User: This site on phosphoglycolate phosphatase, from a Leptospiraceae bacterium, mixes charged side chains, hydrophobic patches and exposed backbone. A nanobody has to bury the greasy parts without leaving polar groups unpaired.

The target is: MDKIRLLAFDVDGTLFSTENIIAGTYQSAIRRFSESSGENILVPSKEAIINEIGKPVKTIFRNLLPDISEEERDIISRSVLHILCEKIENGEGHYYEGIQETIEGLNQAGFIICAASNGRYPYIESVLKTAGVFSYFDSLVTLDYEKIHQKGEILNVYKQEYRLTSKEILMIGDRASDREAADFAETYFLYCEYGHANPGEVTRYDWKVDSLLGMLGLFGLR

The starting nanobody is: QVQLVESGGGLVQAGGSLRLSCAASGYLFFLYNVGWYRQAPGKERELVAGIESGSEQTYYADSVKGRFTISRDNAKNTVYLQMNSLKPEDTAVYYCAATFSKRRSFDYWGQGTQVTVSS

Backbone model:
Amino acid sequence: MDKIRLLAFDVDGTLFSTENIIAGTYQSAIRRFSESSGENILVPSKEAIINEIGKPVKTIFRNLLPDISEEERDIISRSVLHILCEKIENGEGHYYEGIQETIEGLNQAGFIICAASNGRYPYIESVLKTAGVFSYFDSLVTLDYEKIHQKGEILNVYKQEYRLTSKEILMIGDRASDREAADFAETYFLYCEYGHANPGEVTRYDWKVDSLLGMLGLFGLR
Amino acid sequence: QVQLVESGGGLVQAGGSLRLSCAASGYLFFLYNVGWYRQAPGKERELVAGIESGSEQTYYADSVKGRFTISRDNAKNTVYLQMNSLKPEDTAVYYCAATFSKRRSFDYWGQGTQVTVSS
């Protein structure tokens, strides 16, 4: 714990949840595209969309909309992102309690605070700005199809760019993919038990918390 | 580690245009915030324009707003400064600078390219 200098936060299920808005966002984007293109595209049910959430974005669209082109799917994908950001900026979605107090307290303690997320950059930026914590984040790195293919590579970017060892970095997340990222980069892992993990999904962690505010206690700041 | 090389400077008449390029030698350059600075003889280096990574939000010094445009092409690891309606006051060495952190000062600097605007 004493050697940790950089905190790499996942966003979904750790700081913010889109569970209550994501299916409707997909439906709105598909409906808007159908109307603007003049194509008669069947809008998937919320259940069908929910069953796809968590897969790579291109896979989700190929499964939901197999009968349109990849270019058309990419247009809809960008619309999903735009609508989602609008909803977040209008106060939709769910922030986990204590986000501002926790991030501010960690910043005041001198930690380098970064995001490490599979989400797209505009989404992450919208979440953090709307929460009023964006200015505390040193860097926001997300996946890139050509250059950054997995979350663990993000942690290695931080290791290199901040000239830190693996044991100076803490991955903070709620899913097995966050554990996997920490394993890949050989960092410590803080498990956020309050997030989206299924029962039994996360079985290894260096530390765990059951709330965001619990992190302040974990680091001896309360 | 990032290395930055500026190009596109030269001599131009007042009212003319130049396009500066900042080519980077880092596979993750797209993650860097980039600024163009200039330094005229006997003056301090000043920020001219900047572009953030991710958002690609741009910002400009008041003295160049409406005349200069910063842009980036992440596929080519290159940042551009389009300079239009050039004035003799724009004469300076122009430097490209980059930083990974949005909370830190620029860490990497090019060697500079001379821009001279004649009346």

Expert: Every structure and binding effect here is computed, not measured. Numbering is sequential along each chain, without an antibody scheme. Each variant makes substitutions in the template, the best nanobody so far.

User: Would L28M, S101F and R103S together mature affinity? Leu28 in CDR1 packs on target Ile148 and Val157. In CDR3, Ser101 hydrogen-bonds to target Asp138, and Arg103 to target Asn107 and the Ser135 and Tyr136 backbone.

Expert: No, predicted affinity erodes sharply, and no reliable binding pose emerges. Losing CDR3 hydrogen bonds may be responsible, but the substitutions cannot be separated.

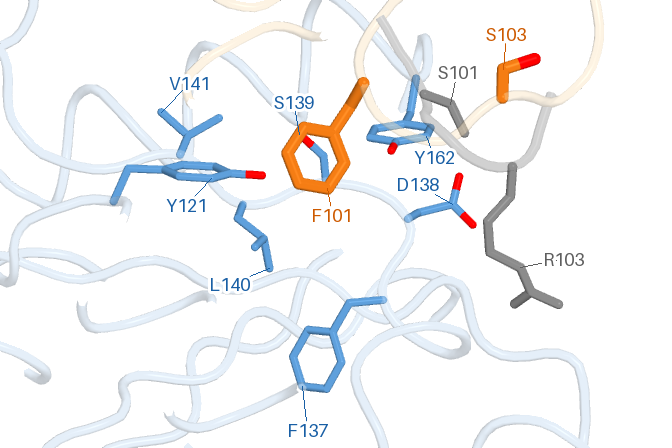
R103S and S101F near target Asp138 and Tyr162, with the variant laid onto the earlier pose (old side chains gray, new orange, target blue). The close-ups each come from a single predicted structure, whose polar contacts are dashed; the text goes by what most predictions agree on, which may be fewer bonds.

User: How does L31I with R104Y compare with the template? Leu31 rests on target Val141, while Arg104 grazes target Ile112, Asp138 and Tyr162.

Expert: It falls short in predicted affinity. Tyr104 packs on target Ile112 and Tyr162, but Ile31 only brushes Val157, and binder Lys102 loses target Phe134. The new packing apparently cannot offset those losses.

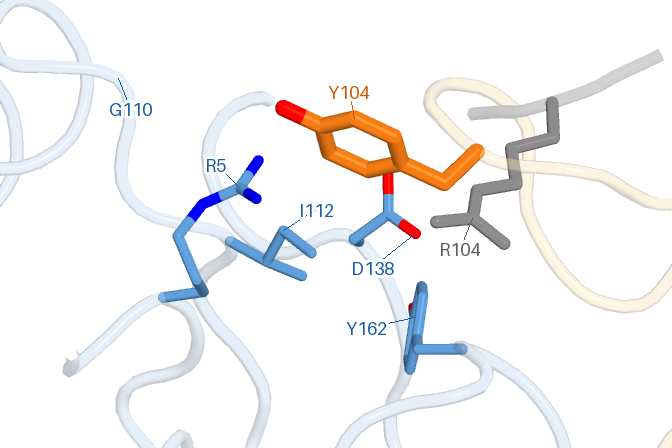
R104Y near target Ile112 and Tyr162, with the old binder laid onto the new pose.

User: Tell me whether F100I affects binding. Phe100 in CDR3 lies against target Ser139, Val141, Val157, Tyr158, Glu161 and Tyr162.

Expert: It doesn't appear to: predicted binding is about level, and the template stays. Ile100 keeps only Glu161 and Tyr162, but binder Tyr108 gains a hydrogen bond to Glu161, which may compensate.

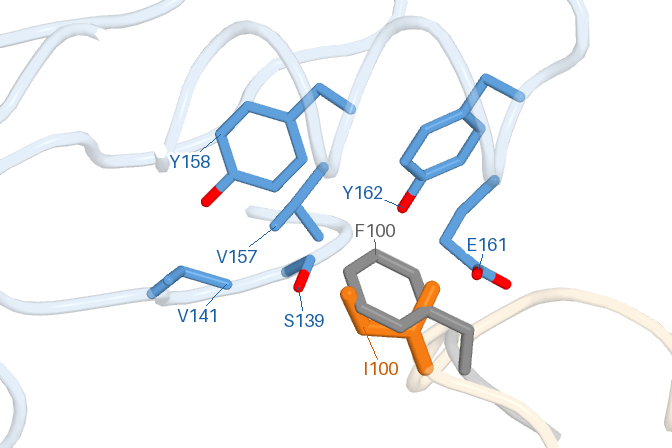
F100I beside target Val157, Glu161 and Tyr162.

User: Would Y32V with S53K mature affinity? Tyr32 packs on and hydrogen-bonds to target Glu161, and Ser53 in CDR2 skims target Tyr121.

Expert: No, computed affinity drops steeply, and the pose becomes uncertain. Valine has no hydroxyl to offer Glu161, though the longer lysine could also be responsible.

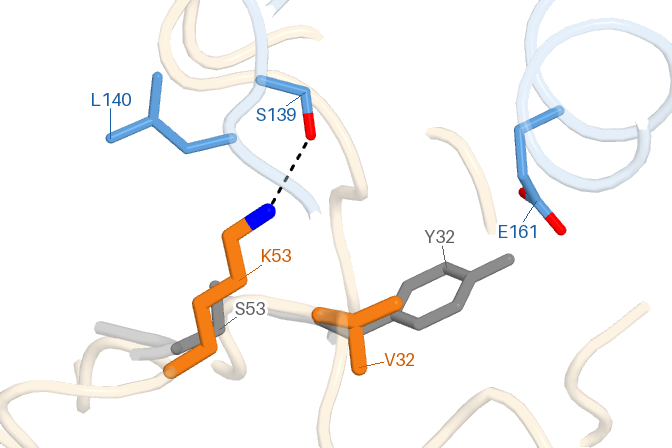
S53K and Y32V with target Ser139, Leu140 and Glu161.

User: How does L28Y compare? The leucine sits on target Ile148 and Val157.

Expert: It outperforms the template in the prediction and replaces it. Tyr28 keeps both contacts and reaches target Gln160, whose backbone now hydrogen-bonds to binder Gln1. The larger ring probably covers this patch more fully.

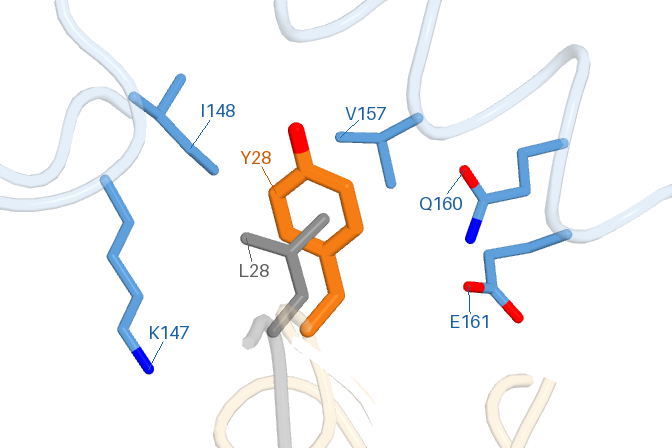
L28Y beside target Ile148, Val157 and Gln160.

User: Do S101H, K102H and R104L affect binding? Ser101 bonds to target Asp138, Lys102 to the backbone of target Phe134, Phe137 and Asp138, and Arg104 leans on target Tyr162.

Expert: They seem to: predicted binding weakens greatly. His101 bonds to Tyr162 instead, His102 keeps only the Phe137 hydrogen bond, and Leu104 has no stable contact. Histidine may be too short to replace lysine along this backbone.

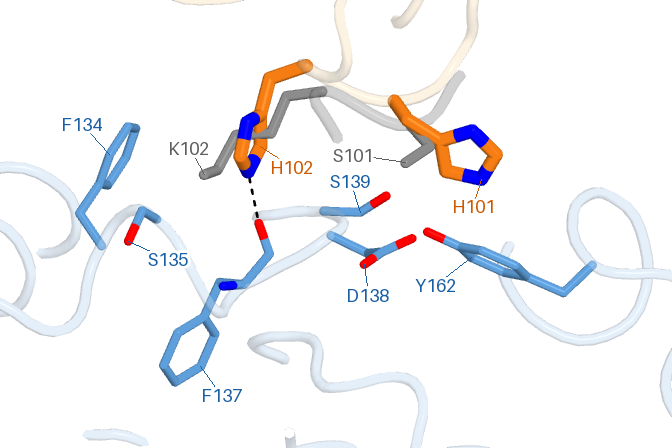
K102H and S101H near target Phe134, Phe137 and Asp138.

User: Would Y27F, L31F and S101N mature affinity? Tyr27 packs on target Lys147 and bonds to it through its own backbone, Leu31 touches target Val141, and Ser101 pairs with target Asp138.

Expert: No, modelled affinity erodes badly. Phe31 adds target Ile148, but Phe27 leaves Lys147 and Asn101 shifts to target Ser139 and Leu140. Binder Lys102 and Arg103 also lose hydrogen bonds, suggesting that CDR3 slips.

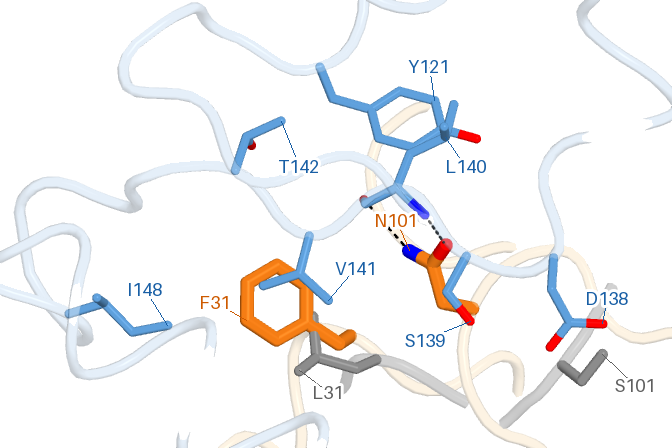
L31F and S101N near target Ser139, Leu140, Val141 and Ile148.

User: How does F30K with G54W compare? Phe30 covers target Asp144, Lys147 and Ile148, while Gly54 hardly meets target Tyr121.

Expert: It is predicted to fall short. Trp54 packs broadly on target Tyr121, Val141, Asp144 and Tyr145, but Lys30 trades the ring's contacts for Tyr145. That loss may outweigh the added surface.

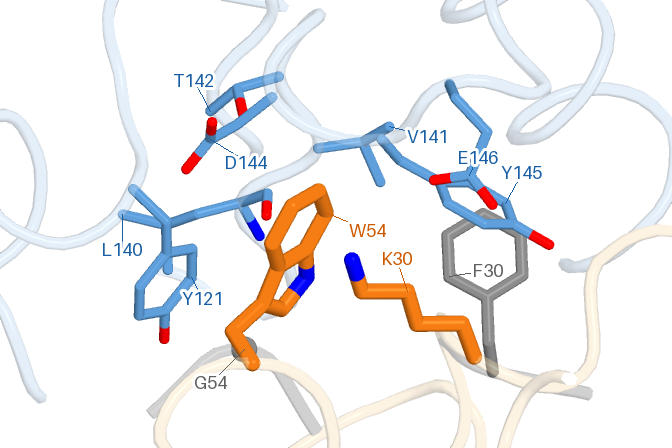
G54W and F30K near target Tyr121, Asp144 and Tyr145.

User: Tell me whether F100N with R103H affects binding. Phe100 nestles against target Val157, Tyr158 and Tyr162, while Arg103 bonds to target Asn107 and packs along Tyr136 to Asp138.

Expert: It seems to: computed binding is far weaker, with no dependable pose. Polar asparagine probably suits the hydrophobic patch poorly, and histidine lacks arginine's reach.

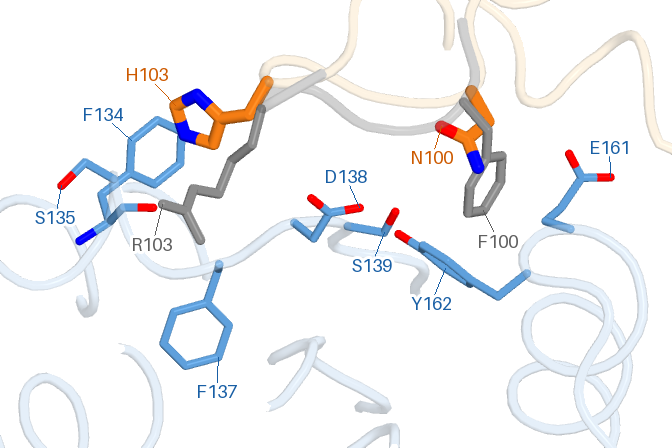
F100N and R103H near target Phe137, Asp138 and Tyr162.

User: Would E56G with K102R mature affinity? Glu56 has no steady partner, and Lys102 bonds to the backbone of target Phe134, Phe137 and Asp138.

Expert: Yes, predicted affinity matures, and both join the template. Arg102 preserves those bonds, while Gly56 makes no lasting contact. Guanidinium may suit the backbone carbonyls better, or removing a negative charge may help near acidic target residues; the contacts don't settle it.

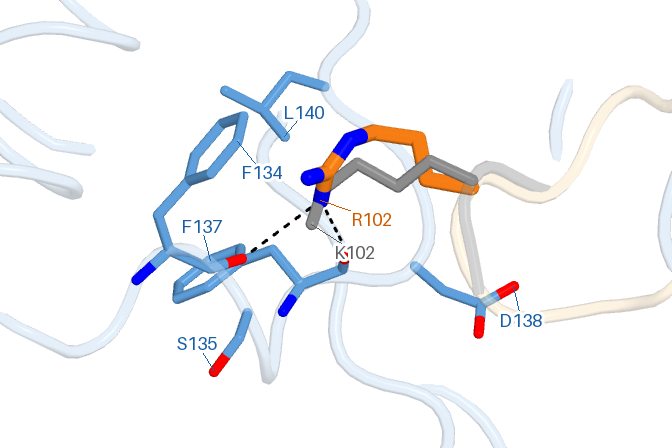
K102R beside target Phe134, Phe137 and Asp138.

User: How does F100N with S101K compare? Phe100 packs on the target patch around Tyr158, and Ser101 bonds to target Asp138.

Expert: It falls far short in the prediction, and no credible pose is found. Both variants carrying Asn100 lose the pose, which casts suspicion on it without isolating it.

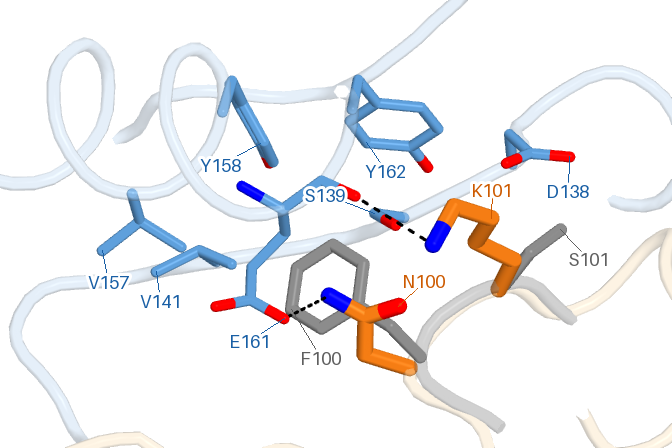
F100N and S101K near target Asp138, Tyr158 and Tyr162.

User: Do G54E, S101R and R103E affect binding? Gly54 grazes target Tyr121, Ser101 bonds to target Asp138, and Arg103 to target Asn107 and the Ser135 backbone.

Expert: They seem to: predicted binding weakens severely. Glu54 packs on Tyr121 and Arg101 forms a salt bridge with Asp138, but Glu103 disengages. A carboxylate cannot donate arginine's hydrogen bonds, and Asp138 may repel it.

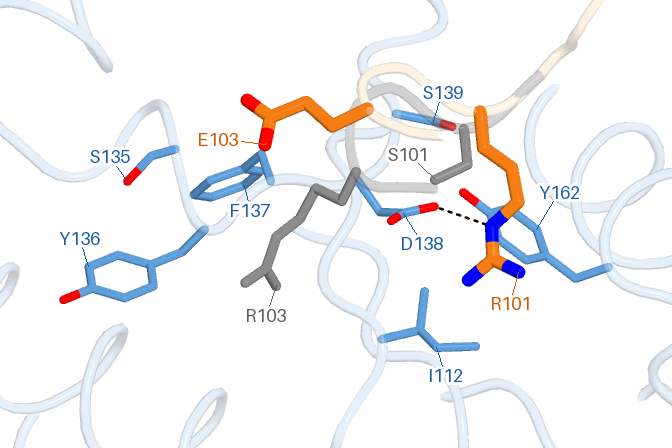
R103E and S101R near target Ser135, Tyr136 and Asp138.

User: Would N33H, Q57R and S105P mature affinity? These positions, one in each CDR, have no persistent target contact.

Expert: Yes, computed affinity improves, and all three enter the template. Arg57 forms a salt bridge with target Glu125, though close to the positive Lys129, and binder Arg103 gains a bond to the target's Tyr136 backbone. His33 and Pro105 stay off the target but might shape the loops, so the credit is unresolved.

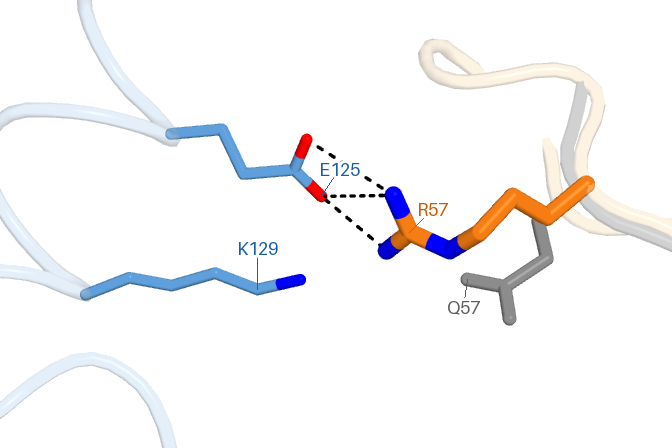
Q57R near target Glu125 and Lys129.

User: How does Y27D with F100L compare? Tyr27 holds target Lys147, while Phe100 packs around target Tyr158 and bonds through its backbone to target Ser139.

Expert: It falls short in modelled affinity. Asp27 loses Lys147 despite their opposite charges, and Leu100 keeps only target Glu161 and Tyr162. Since Ile100 is tolerated with the same contacts, position 27 is the likelier cause.

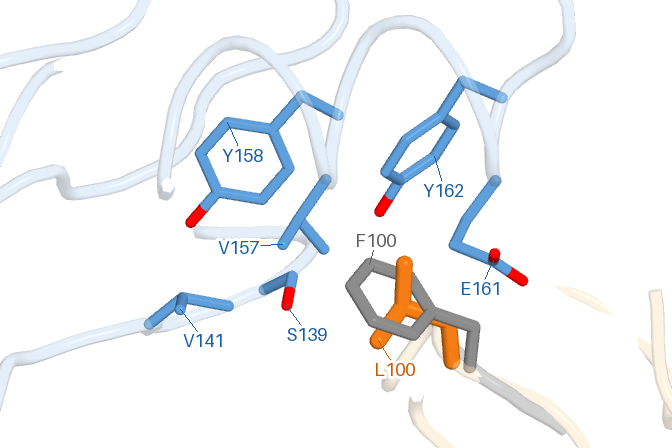
F100L beside target Tyr158, Glu161 and Tyr162.

User: Tell me whether Y32G affects binding. Tyr32 still packs on and hydrogen-bonds to target Glu161.

Expert: It seems to: predicted binding weakens dramatically from this substitution alone. Gly32 loses Glu161, binder Tyr27 releases target Lys147, and binder Phe30 leaves target Asp144. The tyrosine probably both grips the target and supports CDR1.

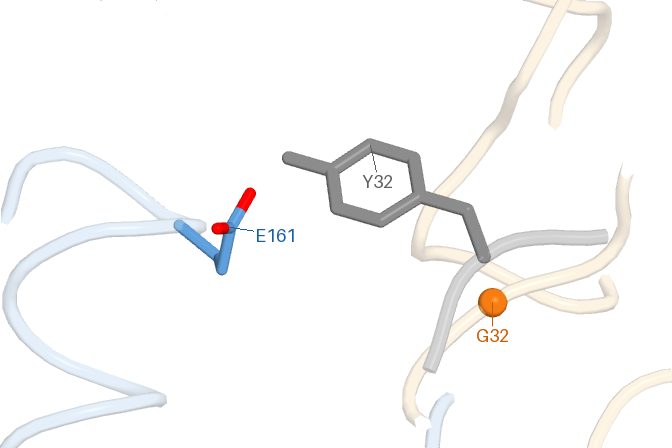
Y32G beside target Glu161.

User: Would R57S with R104S mature affinity? Arg57 pairs with target Glu125 near Lys129, and Arg104 rests on target Tyr162.

Expert: No, predicted affinity stays about flat, and the template stands. Neither new serine holds the target, though binder Ser101 now touches Tyr162. The salt bridge seems to contribute little, perhaps because repulsion from Lys129 offsets it.

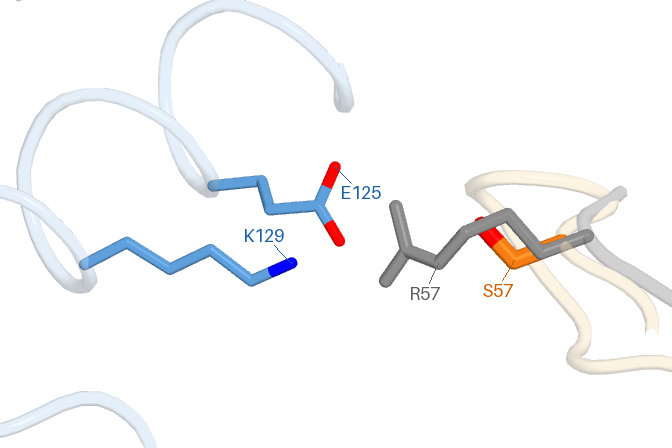
R57S near target Glu125 and Lys129.

User: Which design is best overall, and what does this target want?

Expert: The best carries L28Y, N33H, E56G, Q57R, K102R and S105P. It is predicted to bind far better than the start, with a confidently modelled interface.

Its sequence is: QVQLVESGGGLVQAGGSLRLSCAASGYYFFLYHVGWYRQAPGKERELVAGIESGSGRTYYADSVKGRFTISRDNAKNTVYLQMNSLKPEDTAVYYCAATFSRRRPFDYWGQGTQVTVSS

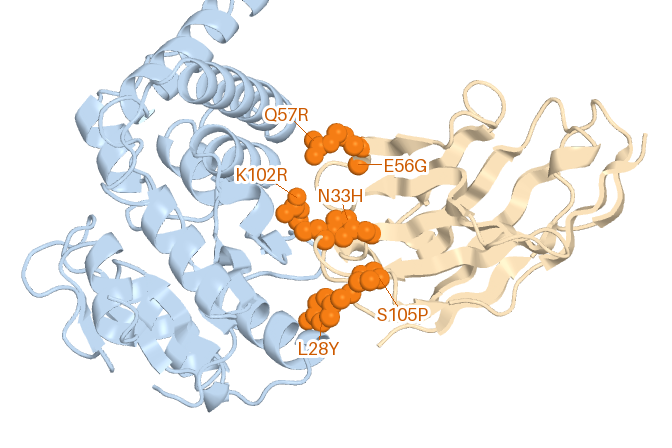
The whole final complex, with the target pale blue, the binder pale orange and the substituted side chains as orange spheres.

The predictions favor an aromatic CDR1. The clearest evidence, from single substitutions, supports Tyr32 against target Glu161 and Tyr28 over target Ile148 and Val157. Combined substitutions also suggest keeping binder Tyr27 and Phe30 around target Lys147.

In CDR3, they favor a hydrophobic residue at 100, either phenylalanine or isoleucine, and a small serine at 101 to bond with target Asp138. Long, positive hydrogen-bond donors at 102 and 103 suit the target backbone from Phe134 to Asp138. The arginines at 57 and 104 appear dispensable.

The predictions discourage removing the ring at 32 and, less directly, a polar residue at 100, bulk at 101, and short or acidic side chains at 103. New packing or salt bridges do not appear to repay the loss of these central contacts.